A phenylalanine near the end of the target chain is the landmark of this site, an aromatic ring flanked by hydrophobic helical side chains, with charged residues around the rim. The target is a cyclic diguanosine monophosphate-binding protein from Pseudomonadota, and the binder is a 93-residue minibinder that faces it with a four-stranded sheet.

Target sequence: MNIPSQGCQRLFSRVPFHAPVRLHLTNQTLDVELLDIALRGALVRIDTAAPVALQEPCRLVLPLATEEDSIEMHGVVVHLEGPNVGISCQDIDVASLTSLRRLLELNTGDAELMDRELSLLFAKR

Starting binder: QKIDANAIQDGDIVNLVIFLEWPKSEKAKDAEKRIRRAVKKIVKKAAGVDLEDAYTKMMVSDKSNVLFLFVSYEADDETAEKLSEELEILKQQ

Co-folded model of the target and the binder:
Amino acid sequence: MNIPSQGCQRLFSRVPFHAPVRLHLTNQTLDVELLDIALRGALVRIDTAAPVALQEPCRLVLPLATEEDSIEMHGVVVHLEGPNVGISCQDIDVASLTSLRRLLELNTGDAELMDRELSLLFAKR
Amino acid sequence: QKIDANAIQDGDIVNLVIFLEWPKSEKAKDAEKRIRRAVKKIVKKAAGVDLEDAYTKMMVSDKSNVLFLFVSYEADDETAEKLSEELEILKQQ
Repeated sequence: MNIPSQGCQRLFSRVPFHAPVRLHLTNQTLDVELLDIALRGALVRIDTAAPVALQEPCRLVLPLATEEDSIEMHGVVVHLEGPNVGISCQDIDVASLTSLRRLLELNTGDAELMDRELSLLFAKR
Repeated sequence: QKIDANAIQDGDIVNLVIFLEWPKSEKAKDAEKRIRRAVKKIVKKAAGVDLEDAYTKMMVSDKSNVLFLFVSYEADDETAEKLSEELEILKQQ
């Protein structure tokens, strides 16, 4: 899956969403706080002095209310600012995408917006 | 089963976003064939486009019995109402 790295970042609705998430990095796994989430990526807060590098591959796991459901996002670190780490989604499986679409729909109130954003990620322009 | 479908017009390009949650009694391969066949008929009927000439991407989870099918093709604005009608029929199945 190729996500455009250029253009207006506001093309993808960011939903403030605070939850514990697990962040798997190259040589470490961290329990961190999700701050916001979108189809294109996520922002997390890491309160430890753990080394994190730009372009480092990572996997974000957000457990949902039922343990059967989770959102697992494969990406890269694209932003570092103090304790805040921005992650760009590079790959996501269908089950996670289904759950993420539902989470964003519930928080934005707009299912058609979510499908428009999905087309930006996955359909040919 | 649950089907969602949306068409998004972007200039001369039509993008379809199709979601299918199929019943557990159906095999994933059968669900894939069924939805692809249905969408092929819709695109041909609404726009005269053969699906094999369109961009398609399917993402499938056998475990969760869900898939997304993305389709992109060129069409003029005159096909939009017909496409919308066909997509509503699909969603009722």

All structures are computed, and every verdict on binding is a prediction from the modeled interface, not a measurement. In each round, a script makes two swaps in the reference, the best design so far. At the outset, the binder's K57, M59 and F70 meet that landmark ring, the target's F122.

Round 1 pairs F70K with E85A, and the variant is predicted to bind far more weakly. No reliable model of the complex emerges. In the reference, F70 on strand 4 lies against the target's L118 and F122, whereas E85 on helix 2 has no lasting contact. A charged lysine in that hydrophobic spot is the likelier cause, though the swaps are not tested separately.

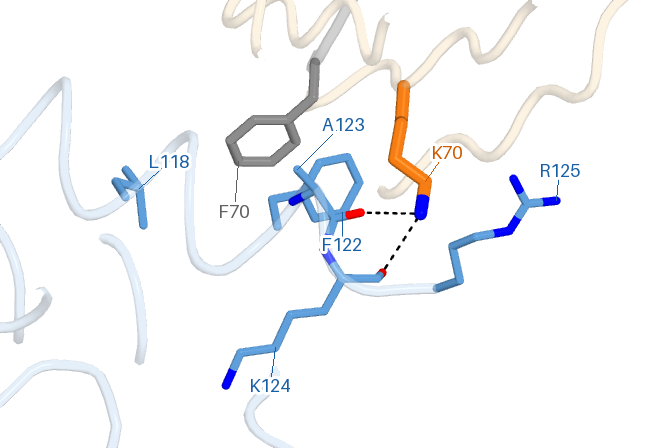
F70K beside the target's L118, F122 and A123, with the old side chain in gray, the new one in orange and target residues in blue. These views use one predicted model apiece and draw its polar contacts as dashes; the text counts only contacts that most of the models share.

Round 2 tries D12G and A38K. Predicted binding is much weaker, with no dependable placement on the target. Neither D12, in a loop, nor A38, on helix 1, holds a steady contact in the reference, so the interface offers no explanation. An effect on the binder's own fold is possible.

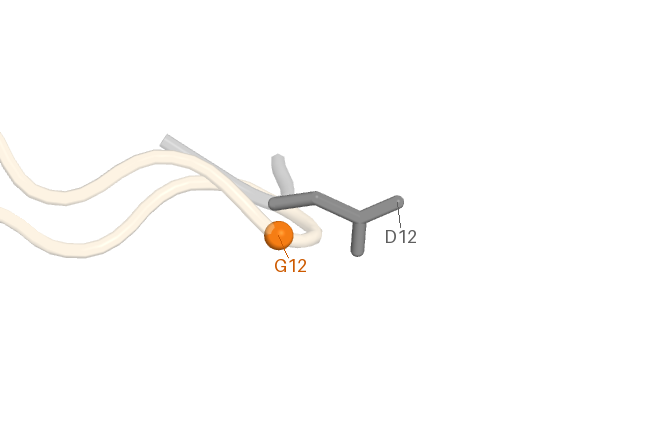
D12G, overlaid on the reference pose, with no target residue near enough to draw.

With N6Y and F68E, round 3 yields a design expected to bind far more weakly. N6 on strand 1 hydrogen-bonds to the target's D115, and F68 on strand 4 nestles among V94, L97, T98, L118 and R101. The variant's position is uncertain, but glutamate would bring a charge into largely nonpolar surroundings, and tyrosine may be too long to keep the hydrogen bond.

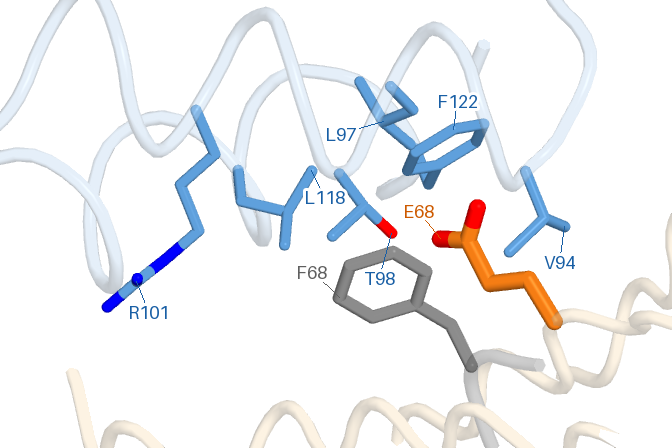
F68E among the target's V94, L97, T98, R101, L118 and F122.

F19Y and S72M follow in round 4, and modeled binding weakens sharply. The reference sets F19, on strand 2, against the target's T98, while S72 on strand 4 hydrogen-bonds to the backbone of K124. Methionine lacks the hydroxyl for that bond, and tyrosine adds one that may be hard to accommodate. Without a trustworthy complex, both explanations remain open.

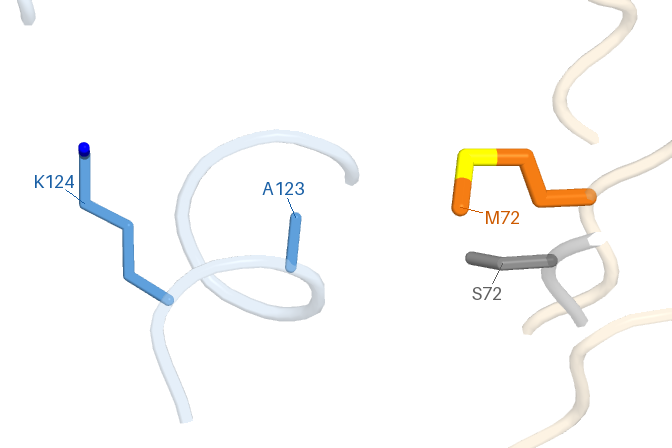
S72M next to the target's A123 and K124.

Round 5 combines V17I and V66I, which together are predicted to bind much more weakly. V17 on strand 2 rests on the target's D115 and S119, and V66 on strand 4 only grazes V94 and T98. Each swap adds a single carbon, yet the binder no longer settles convincingly on the target. The old contacts do not reveal why.

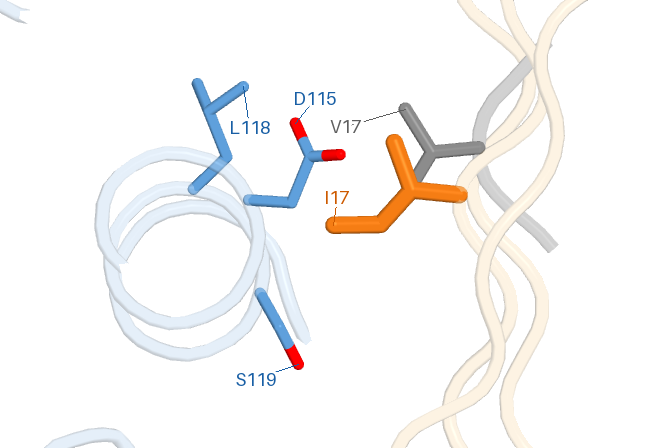
V17I near the target's D115, L118 and S119.

In round 6, D10Q and S72K give far weaker predicted binding and no credible docked structure. D10 on strand 1 forms a salt bridge with the target's R125, which neutral glutamine cannot reproduce. Lysine at 72 gives up the serine hydroxyl and brings positive charge toward K124 and R125. Both swaps plausibly make the binder a poorer match for this basic tail.

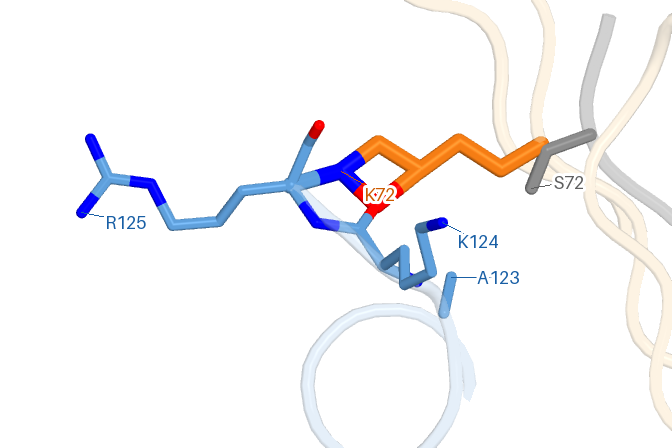
S72K alongside the target's A123, K124 and R125.

Round 7 introduces I8V and S61D, and this design is predicted to bind far more tightly. On strand 1, I8 touched the target's R116, while the smaller V8 fits against D115, R116 and S119. On strand 3, S61 leaned on V94, but D61 only brushes V94 and A95.

The changes spread across the sheet. The binder's N15 trades its contact with A123 for a hydrogen bond to S119, F19 gains L97 and L118, and V17 leaves D115 and S119. The shorter side chain at 8 may let the sheet reseat against the helix, though neither swap can be credited alone. Both are kept in the new reference.

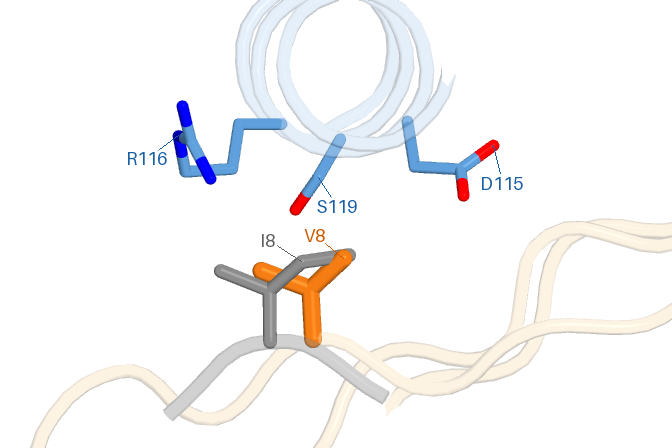
I8V with the target's D115, R116 and S119.

Y55F and F70Y make up round 8, whose variant is predicted to bind more weakly. Residue 55, on strand 3, still lies against the target's K124, and residue 70 still meets S119, F122 and A123. Elsewhere, V17 regains S119, but V8 loses it and N15 loses its hydrogen bond there. Removing a hydroxyl from one ring and adding it to another apparently disturbs the neighbors even while the rings keep their partners.

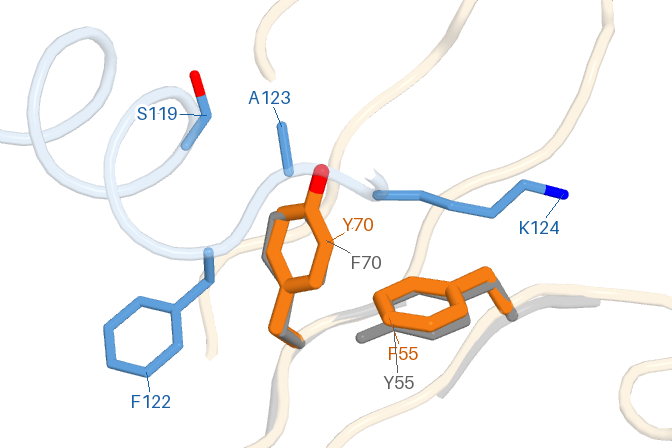
F70Y and Y55F with the target's S119, F122, A123 and K124.

Round 9 installs N6W and M59W. The prediction is for much weaker binding, with no well-defined complex. N6 hydrogen-bonds to the target's D115, and M59 on strand 3 fits against D93, V94 and F122. Methionine can bend to follow a surface, whereas tryptophan is broad and rigid, so crowding at either position is a reasonable guess.

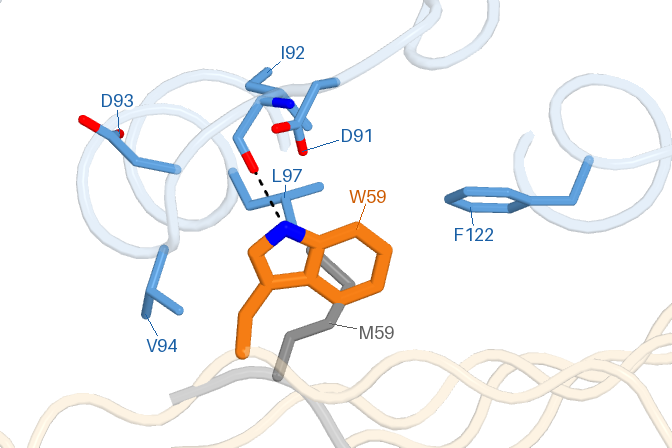
M59W facing the target's D93, V94, L97 and F122.

For V17N and F70N in round 10, computed binding is far weaker. V17 in the present reference contacts the target's L118, and F70 covers S119, F122 and A123. The new contacts cannot be read with confidence, but asparagine is a poor substitute on nonpolar surfaces, because burying its amide costs hydrogen bonds to water.

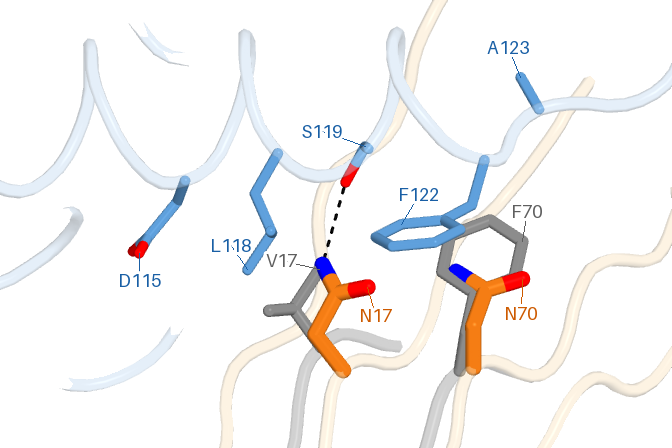
V17N and F70N near the target's L118, S119, F122 and A123.

Round 11 tests V8S with S64V, a pair expected to bind much more weakly. The modeling finds no convincing arrangement. Serine would offer less surface than V8 does to the target's D115, R116 and S119. S64 only skims A95, but it sits in a loop whose shape might not suit a branched valine.

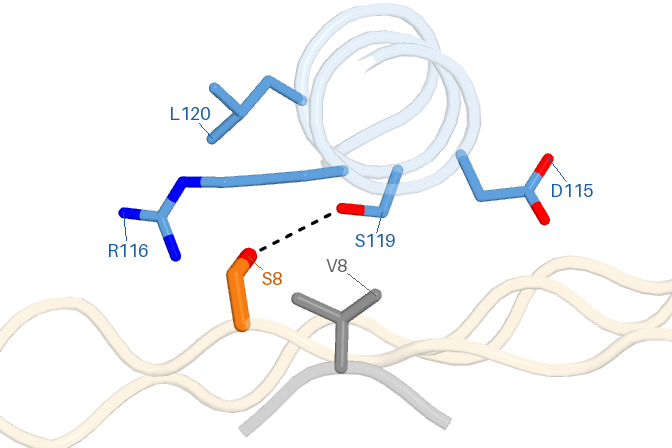
V8S beside the target's D115, R116, S119 and L120.

D4Q and V8T come in round 12, and predicted binding falls steeply, leaving the binder's placement in doubt. Glutamine removes the charge with which D4, on strand 1, pairs with the target's R101. Threonine keeps the shape of V8 but turns a methyl into a hydroxyl. The lost salt bridge, the added polarity or both could be responsible.

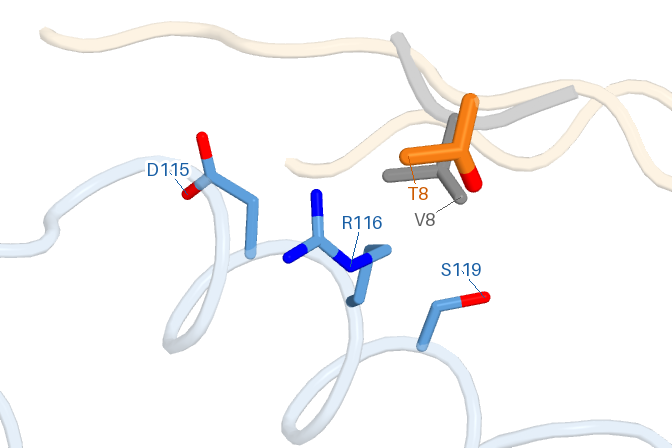
V8T, overlaid on the reference pose, with the target's D115, R116 and S119.

Round 13 joins V17I to F68N. This variant is predicted to bind far more weakly and has no reliable bound structure. Isoleucine preserves the hydrophobic character that V17 presents to the target's L118, whereas asparagine takes away the ring that F68 lays on L97 and F122. Suspicion falls mainly on F68N, in keeping with the polar replacement in round 3.

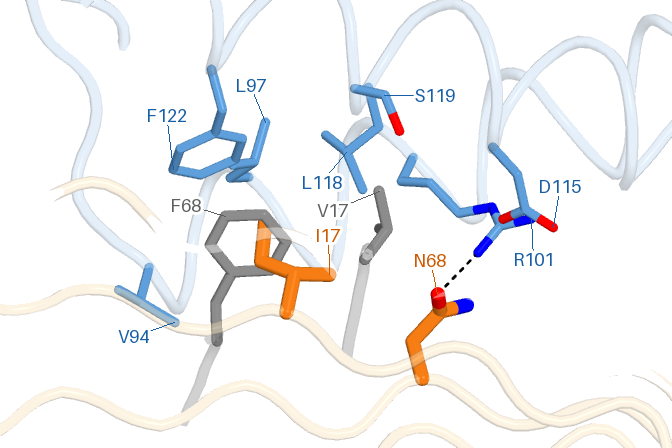
V17I and F68N with the target's L97, D115, L118 and F122.

K57R and V60T, both on strand 3, are the swaps of round 14, and the design is modeled to bind much more weakly. K57 rests on the target's F122, while V60 scarcely reaches V94. Arginine keeps the charge and threonine keeps the shape, so the old contacts do little to explain why no dependable complex forms.

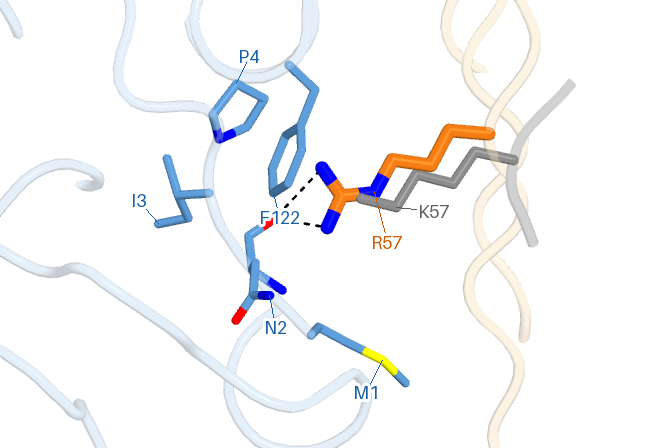
K57R near the target's F122 and its N-terminal residues M1 to P4.

Round 15 brings V17I together with V66L, and the result is predicted to bind more tightly. I17 keeps the contact that valine had with the target's L118. Where V66 only grazed V94 and T98, L66 sits firmly against V94 and A95. D61 also closes on V94, while N6 loses its hydrogen bond to D115.

Leucine branches farther from the backbone than valine, which may help it reach the target helix. The new contacts point to V66L, although it is not tested alone. Rounds 5 and 13 also contained V17I, so its value must be judged with its companion swap and background. Both swaps carry forward into the reference.

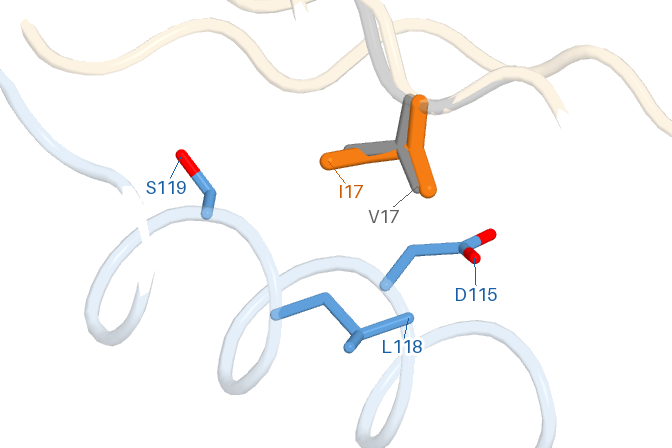
V17I by the target's D115, L118 and S119.

In round 16, V8A and F70E produce far weaker predicted binding. Alanine shortens the side chain that meets the target's D115, R116 and S119, and glutamate puts a charge where F70 lies on F122 and A123. No clear bound arrangement results, probably because nonpolar contact is lost at one or both positions.

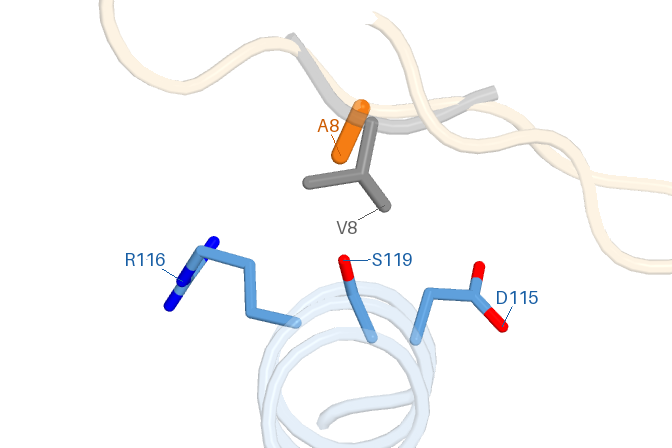
V8A, overlaid on the reference pose, with the target's D115, R116 and S119.

Round 17 makes F19Y and F70L, and the design is expected to bind much more weakly. F19 lay against the target's L97, T98 and L118, but Y19 contacts R101 instead. L70 keeps F122 and exchanges A123 for S119. The binder's F68 loses L97, N6 loses D115 and V8 loses S119, while I17 picks up D115 and Y55 hydrogen-bonds to the backbone of F122. The tyrosine hydroxyl may draw the ring toward the polar rim, which would also fit round 4, though leucine could share the blame.

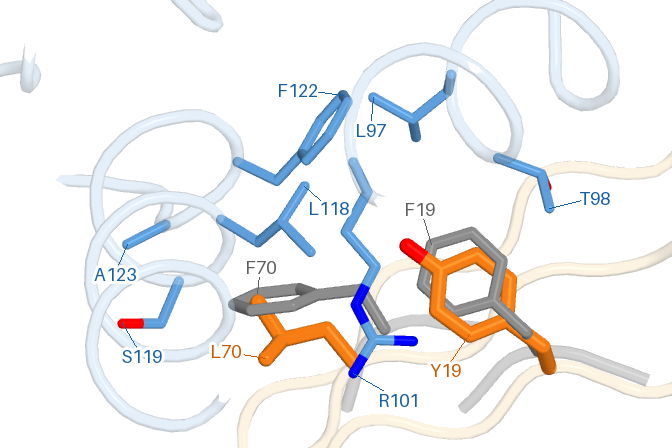
F19Y and F70L with the target's L97, T98, R101, L118, F122 and A123.

V8K and N15S, in round 18, are predicted to bind far more weakly. K8 forms a salt bridge with the target's E112 and still touches D115, but gives up R116 and S119. On strand 2, S15 hardly reaches S119, where N15 was well seated, and I17 gains D115. An exposed ion pair seems not to repay the looser fit around S119.

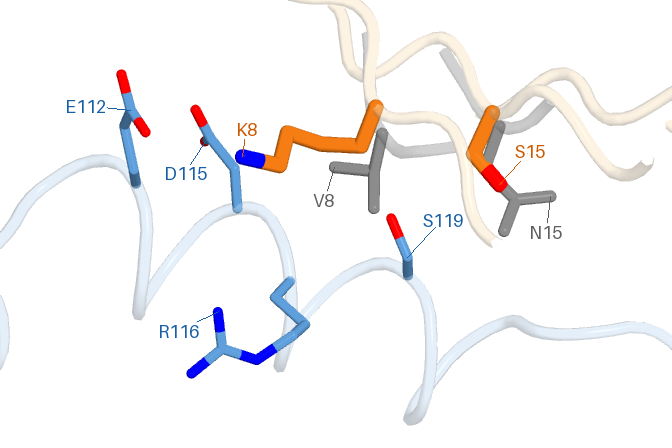
V8K and N15S with the target's E112, D115, R116 and S119.

The best design overall is the reference from round 15, carrying I8V, V17I, S61D and V66L. Its interface is modeled with confidence, and it is predicted to bind far more tightly than the starting binder.

Final binder: QKIDANAVQDGDIVNLIIFLEWPKSEKAKDAEKRIRRAVKKIVKKAAGVDLEDAYTKMMVDDKSNLLFLFVSYEADDETAEKLSEELEILKQQ

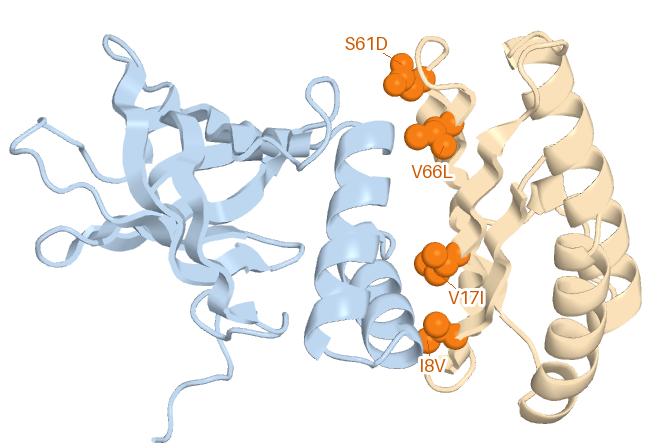
The final complex, with the target in pale blue, the binder in pale orange and the side chains that differ from the start as orange spheres.

For this target, the predictions favor a sheet with a hydrophobic center. Phenylalanines at binder positions 19, 68 and 70 together cover the target's L97, L118 and F122, supported by isoleucine at 17, flexible methionine at 59 and lysine at 57. At the edges, the favored design has a compact valine at 8 against D115, R116 and S119, and leucine at 66 with aspartate at 61 beside V94. It also keeps D4 paired with R101, asparagines at 6 and 15 against D115 and S119, and Y55 against K124.

The predictions argue against charged or polar replacements for the central rings, even an added hydroxyl, against tryptophan at 6 and 59, and against polar, charged or smaller side chains at 8. Because every swap is tested with a partner, these preferences are inferences, best supported at positions such as 8 and 70, where several different replacements point the same way.